Q: The target is a cupin type-2 domain-containing protein, with this sequence: MSNAKDYPYATHLDVKFPGLSIVDVPALVRACTDRWYNQTLCRVNDSVVRLGVMEGEYHWHKHENDDEFFFVLEGHFIIDLEDRSIDLRPREGFVVPKGVVHCTRAPERAVILMVETAAVVPTGDA

The starting design is a 65-residue minibinder: SEEEEYKKVLEEFLEIVRQMSQINYEFMKKRLEKEPVSLAELKRMKKFFARRLKEKKENGEEPIF

Computed backbone of the complex, before any changes:
């Protein structure tokens, strides 16, 4: 790895907002100084909503048992599939179905929501 | 034969991925061993990854882990 700023990083799994609380995304975005930071906002049934503040490129991976929904709040978020790119702008979303190999990237700082099962392994199953 | 062509395209594809990142090379190698794709799909993948590699070199992007 020649770019240490993208390595290593962790997904923060602690749920920040209980039910009946306003999910204060703007405050979390303002507080975030990391280039790639993935945190968990709230739980809805067996799924979680996560917030990503992201610049850079993740690794290729897949989730065998979990669909993953991406929804862009700010910036430009790209999901590379094996033979094409999905280019998402603010207020656009995309589901990567379980078992689909992909790689996510943000050429410039982006803010995204993610919805996935609470059991998902953020780095991928394979 | 189609088998020989597949192997050649696979070697070329995996070399492109290796130039991008060793971690991604290992992932793609295992992925294609477990779930081979059609020759047509592999050619599309090779074309896409070649374009991505060219873009990364032009933008000064470095591989991630």
């Amino acid at each position: 790895m020649s770019n240490a700023k993208d390595y290593p990083y962790a997904t923060h799994l602690d749920v920040k907002f209980p039910g009946l609380s306003i999910v204060d995304v703007p405050a979390l975005v303002r507080a975030c100084t990391d280039r790639w930071y993935n945190q968990t906002l709230c739980r809805v049934n067996d799924s979680v909503v996560r917030l990503g503040v992201m610049e850079g490129e993740y690794h290729w991976h897949k989730h065998e048992n979990d669909d993953e929904f991406f929804f862009v709040l700010e910036g430009h978020f790209i999901i590379d599939l094996e033979d094409r790119s999905i280019d998402l702008r603010p207020r656009e979303g995309f589901v990567v179905p379980k078992g689909v190999v992909h790689c996510t990237r943000a050429p410039e700082r982006a803010v995204i929501l993610m919805v996935e099962t609470a059991a998902v392994v953020p780095t991928g199953d394979a | 034969s189609e088998e020989e062509e597949y192997k050649k395209v696979l070697e070329e594809f995996l070399e492109i991925v290796r130039q991008m990142s060793q971690i991604n090379y290992e992932f793609m190698k295992k992925r294609l061993e477990k779930e081979p794709v059609s020759l047509a799909e592999l050619k599309r993948m090779k074309k896409f990854f070649a374009r991505r590699l060219k873009e990364k070199k032009e933008n000064g992007e470095e591989p991630i882990f």

Where do they meet?

A: Mostly on the target's loops. The binder's second helix sets N24, F27 and M28 against target W60. Its third helix lays F48 along target residues 80 to 85 and pairs basic side chains with target E57, D80 and D83. All structures and binding effects here are computed, so they are plausible estimates rather than measurements.

Q: What's the likely effect of editing the binder with F49N and E62R?

A: Likely a large loss in predicted binding. F49, in the third helix, packs against target W60 and E82. Asparagine still meets W60 and hydrogen-bonds to the E82 backbone, but offers much less nonpolar surface, which may be the cost. Binder loop position 62 has no steady contact either way, and binder E35 loses its salt bridge to target K62.

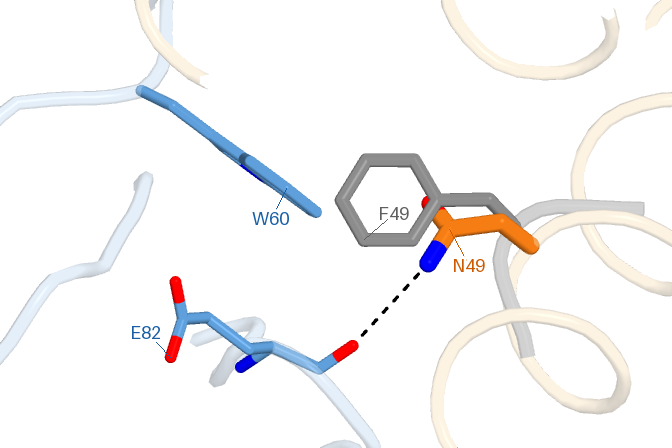
F49N beside target W60 and E82, with the old side chain gray, the new one orange and target residues blue. Each close-up shows one of several predicted models, with close polar atoms joined by dashes; the text follows the consensus of the predictions, so the two can differ.

Q: True or false: the I23L and E41K variant would outperform the incumbent, the best design so far.

A: True, by a wide predicted margin, so it becomes the incumbent. Neither original residue holds a steady contact. Now L23, in the second helix, packs against target H59, and K41, in the third, forms a salt bridge with target E82. Either could account for the gain, which comes despite losing the binder's E35 bridge.

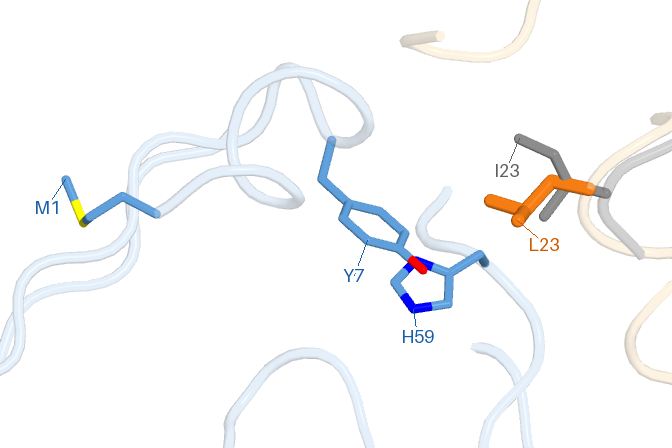
I23L with target M1, Y7 and H59.

Q: Would R44K with R52Y be expected to raise or lower binding?

A: It is expected to lower it sharply. In the incumbent's third helix, R44 pairs with target D83, while R52 bridges target E57 and D80 and lies against R105. The variant cannot be placed reliably, so its contacts are unknown. Lysine keeps the charge at 44, but tyrosine removes it at 52, plausibly a poor trade between acids.

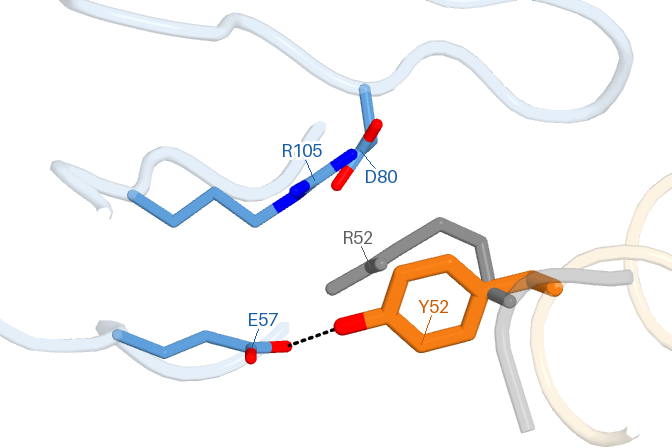
R52Y with target E57, D80 and R105.

Q: Can you tell me whether L23G with F27M improves or worsens predicted binding?

A: It is predicted to worsen it greatly. Glycine gives up the packing on target H59. Methionine keeps F27's contacts with target W60 and V101 but loses H61 and A126. Both edits thin the second helix's contact surface, and glycine may also loosen the helix.

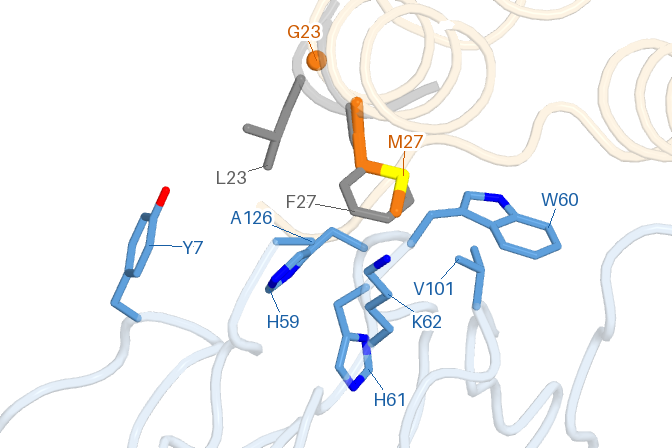
F27M and L23G with target residues including H59, W60, H61 and V101.

Q: What's the likely effect of S21G with K57R?

A: A predicted gain, and both edits join the incumbent. Neither position 21, in a binder loop, nor 57, in the third helix, contacts the target steadily before or after. Elsewhere, binder F48 gains packing on target E82, and binder F65 on target Y58. The effect may be indirect, but the contacts don't reveal how.

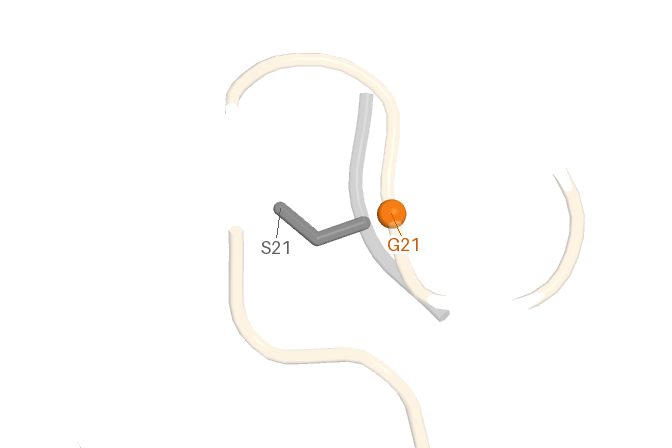
S21G, with no target residue near enough to draw.

Q: True or false: the L23T and F48M variant would outperform the incumbent.

A: False, it is expected to underperform. The smaller threonine loses target H59. F48 covers target D80, E82, D83 and R84, whereas methionine leaves D80 and reaches W60. Binder R52 also loses its bridge to D80, so the ring may help organize that corner.

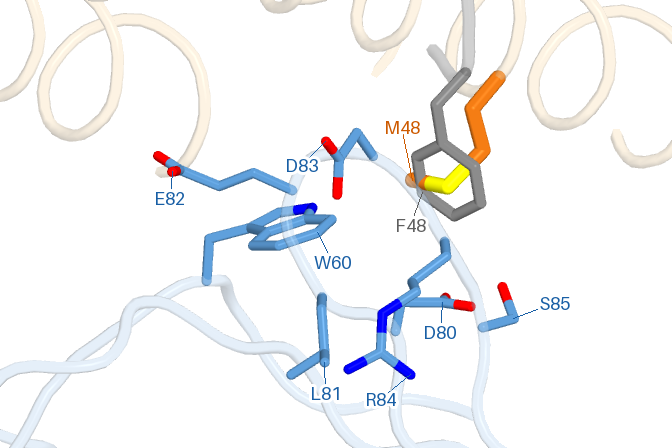
F48M with target W60 and residues D80 through S85.

Q: Would F27T with F49Y be expected to raise or lower binding?

A: It is predicted to lower it a great deal, and no dependable pose emerges. Both phenylalanines pack on target W60 in the incumbent. Threonine removes one ring, while tyrosine adds a hydroxyl to the other that may be hard to accommodate. Their effects cannot be separated.

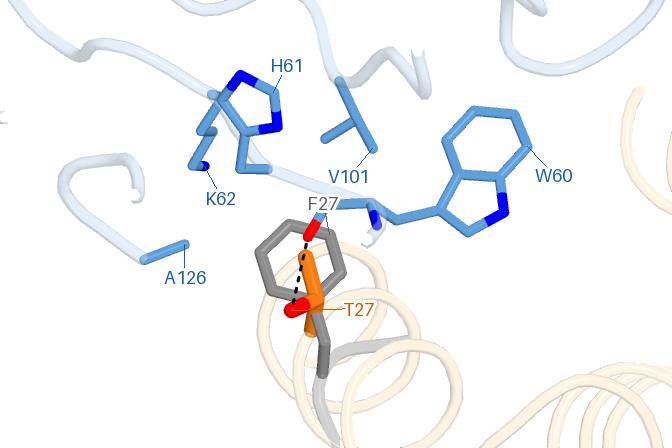
F27T with target W60, H61, K62, V101 and A126.

Q: Is F48I with F49W predicted to improve or worsen binding?

A: It worsens predicted binding severely. Isoleucine retains only target D83 from F48's patch. Tryptophan keeps target W60, reaches D80 and hydrogen-bonds to the E82 backbone. Binder N24 and K41 gain packing, but R52 loses its D80 bridge. A bigger ring at 49 apparently cannot replace the one at 48.

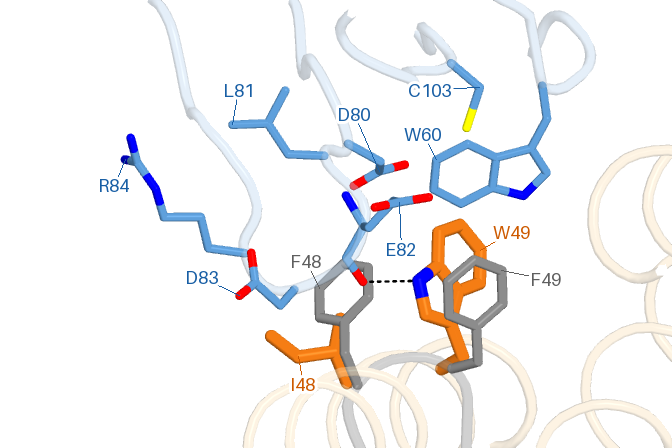
F48I and F49W with target residues including W60, D80, E82 and D83.

Q: What's the likely effect of R31D with F48Y?

A: A predicted loss. R31, in the second helix, packs and forms a salt bridge with target E82. Aspartate pairs with target K62 instead, but puts a negative charge near E82. Tyrosine hydrogen-bonds to target D80 and keeps D83 and R84, yet also leaves E82. Binder M28 picks up target V101, but the weakened hold on E82 may matter more.

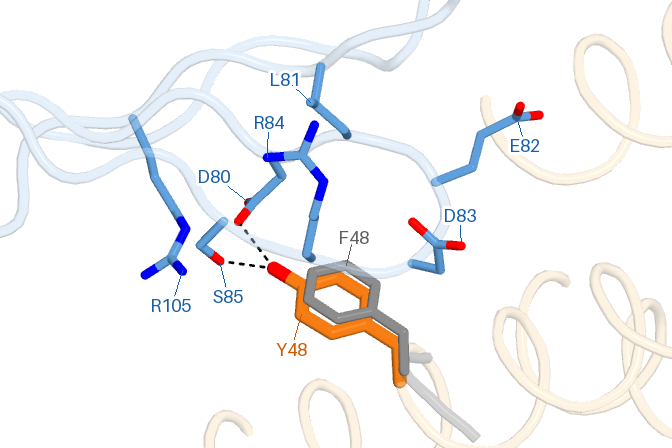
F48Y with target D80 through S85 and R105.

Q: True or false: the R31V and F48L variant would beat the incumbent.

A: False, it is predicted to bind less well. Valine trades the target E82 bridge for packing on V101. Leucine keeps only target D83 and R84, and binder R52 loses its D80 bridge. New packing by binder F27, K41 and M45 does not seem to repay the lost charge pairs.

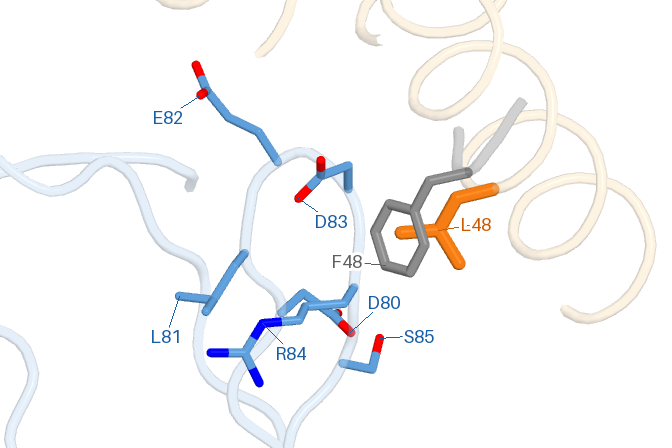
F48L with target residues D80 through S85.

Q: Would L23I with F49W be expected to raise or lower binding?

A: It is expected to lower it substantially. Isoleucine only grazes target A4 and H59, perhaps because it branches closer to the backbone than leucine. Tryptophan again meets target W60, D80 and the E82 backbone, and binder K41 gains packing on E82. Both tryptophan variants fare badly, hinting that it is too bulky, though neither isolates it.

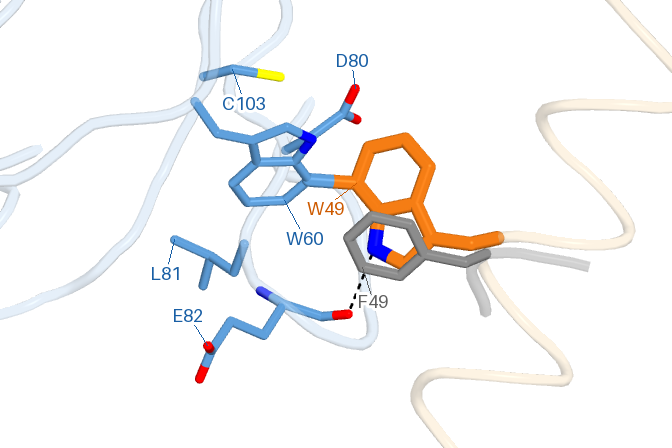
F49W with target W60, D80, L81, E82 and C103.

Q: Can you tell me whether V17A with M28H helps or hurts?

A: It is predicted to hurt. Position 17, in the binder's first helix, has no steady contact either way. Histidine packs on target W60 as M28 does, but binder L23 loses target H59, and N24 loses both its packing and its backbone hydrogen bond with W60. Either edit might unseat the second helix.

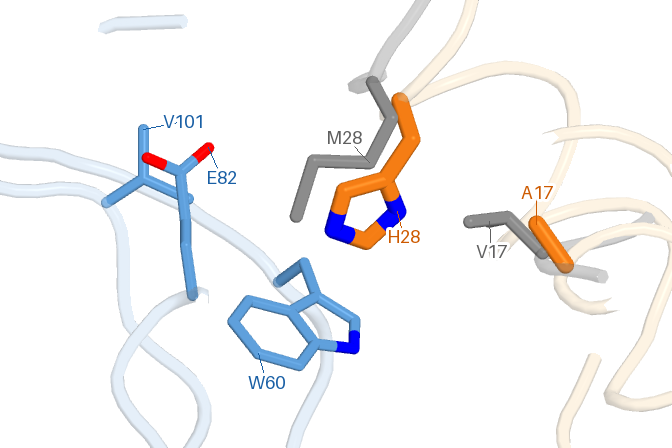
M28H and V17A with target W60, E82 and V101.

Q: What's the likely effect of R44M with E61Y?

A: The predicted effect is weaker binding. Methionine touches target D83 but cannot form arginine's salt bridge. In the binder's tail, tyrosine removes E61's like-charge clash with target E57 and packs on G56 and E57, while binder F65 loses target Y58. The lost contacts may outweigh that relief.

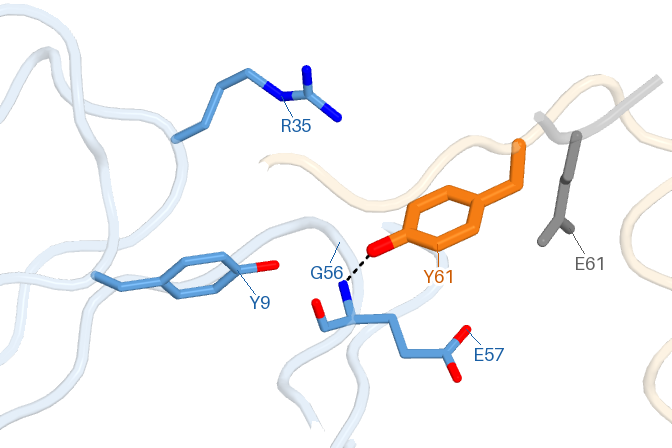
E61Y with target Y9, R35, G56 and E57.

Q: True or false: the R31I and M45E variant would outperform the incumbent.

A: False, it is predicted to fall far short, with no trustworthy placement. R31 and the third helix's M45 both contact target E82 in the incumbent. Removing a positive partner while adding a negative neighbour plausibly turns attraction into repulsion.

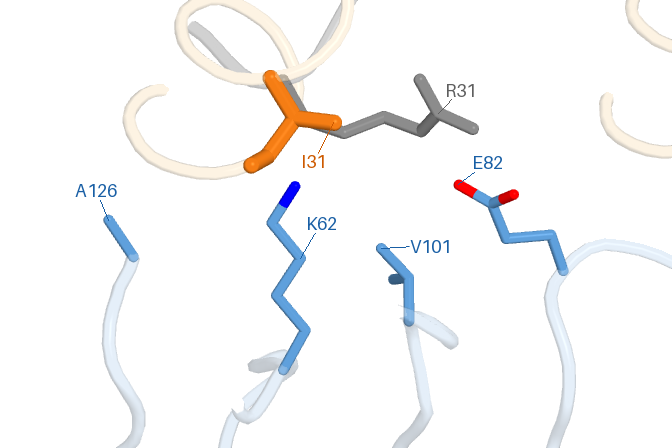
R31I, laid onto the earlier design's pose, with target K62, E82, V101 and A126.

Q: Would R31K with F65Y be expected to raise or lower binding?

A: Lower it, according to the prediction. Lysine keeps the target E82 bridge, though its packing moves from E82 to V101. At the binder's end, tyrosine meets target Y9, Y58 and H59 just as F65 does. Binder E35 also comes near a like charge, target E64. These small differences don't clearly explain the loss.

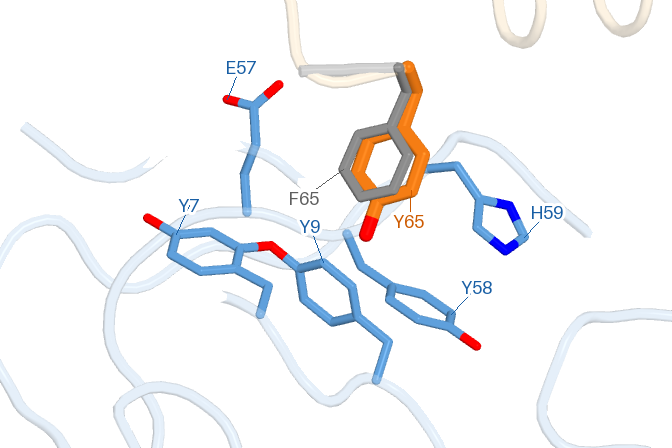
F65Y with target Y7, Y9, E57, Y58 and H59.

Q: Does F27W with R44E improve or worsen predicted binding?

A: It worsens it drastically in the prediction, and the binder shifts. Tryptophan keeps target W60 but leaves H61 and V101 for residues 80 to 85. Glutamate loses the target D83 bridge and only brushes H59. Binder L23 loses H59, R31 its packing on E82, and K41 its bridge. Extra bulk, reversed charge or both could drive the move.

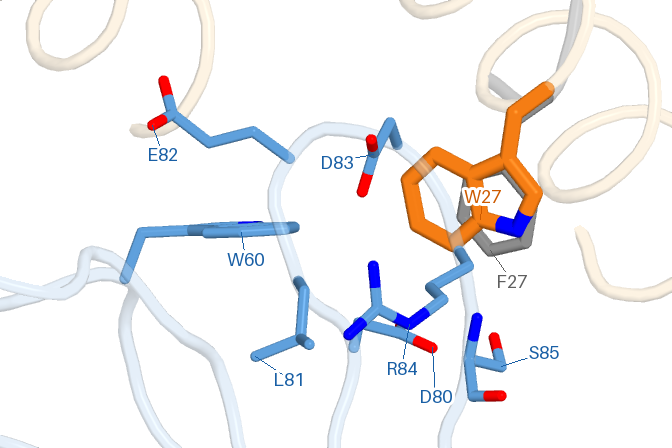
F27W, with the old binder laid onto the new pose, beside target W60 and D80 through S85.

Q: What's the likely effect of M45N with F48I?

A: A large predicted loss. Asparagine still touches target E82, but isoleucine again keeps only D83. Binder R52 gains packing on target W60 and D80 and a hydrogen bond to the L81 backbone, while the bridges from binder K41, R44 and R52 to target E82, D83 and E57 disappear. The larger nonpolar residues may help position those charges.

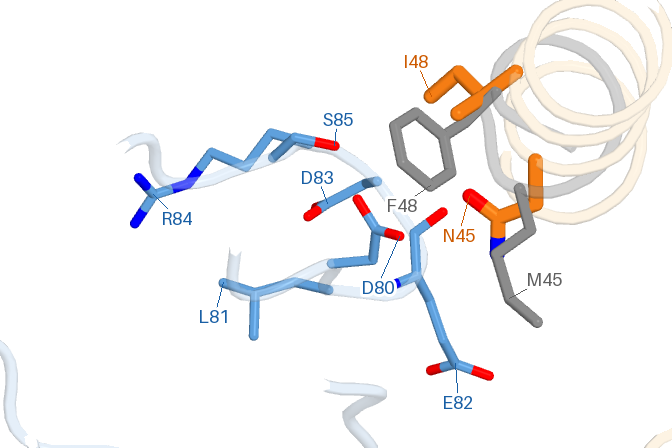
F48I and M45N with target residues D80 through S85.

Q: True or false: the L23Y and E35R variant would outperform the incumbent.

A: False, the two are predicted to roughly tie, so the incumbent stays. Tyrosine packs on target H59 as leucine does. Binder loop residue E35 only skims target K62, and arginine makes no steady contact, so little changes at the interface.

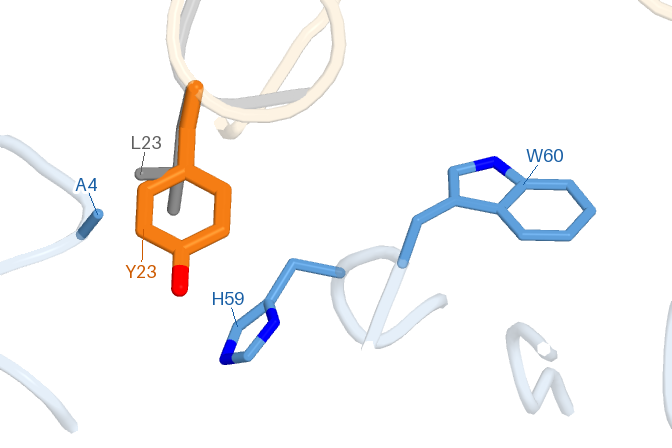
L23Y with target A4, H59 and W60.

Q: Which design is best overall?

A: The one carrying I23L, E41K, S21G and K57R, with a confidently modelled interface and far better predicted binding than the start: SEEEEYKKVLEEFLEIVRQMGQLNYEFMKKRLEKEPVSLAKLKRMKKFFARRLKEKRENGEEPIF

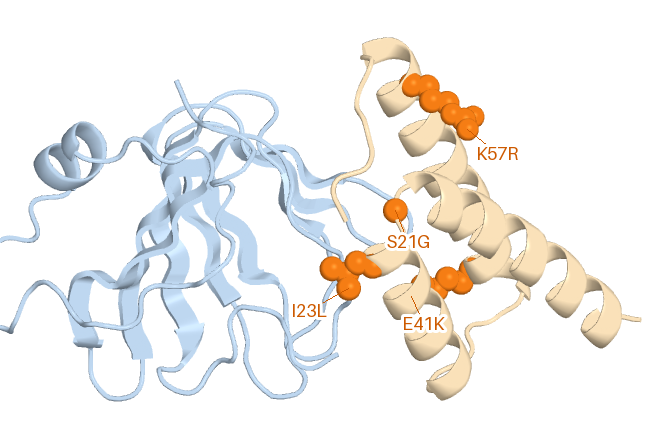
The final complex, with the target pale blue, the binder pale orange and side chains that differ from the start as orange spheres.

Q: What does this target want from a binder?

A: The predictions favor nonpolar packing around target W60 and positive charges facing the target's acids, though paired edits make each position's role an inference. On the binder, that means phenylalanine at 27, 48 and 49, methionine at 28 and 45, and N24 bonding to the W60 backbone. Position 23 suits a side chain that reaches target H59, such as leucine or tyrosine, and F65 covers target Y9, Y58 and H59. Binder R31 and K41 pair with target E82, R44 with D83, R52 with E57 and D80, and K56 with E57.

The predictions disfavor shrinking or enlarging the central phenylalanines, removing those positive charges, and placing acids near target E82 or D83. Even arginine-to-lysine edits appear only in variants that fare worse, and new contacts often fail to repay the loss of established ones.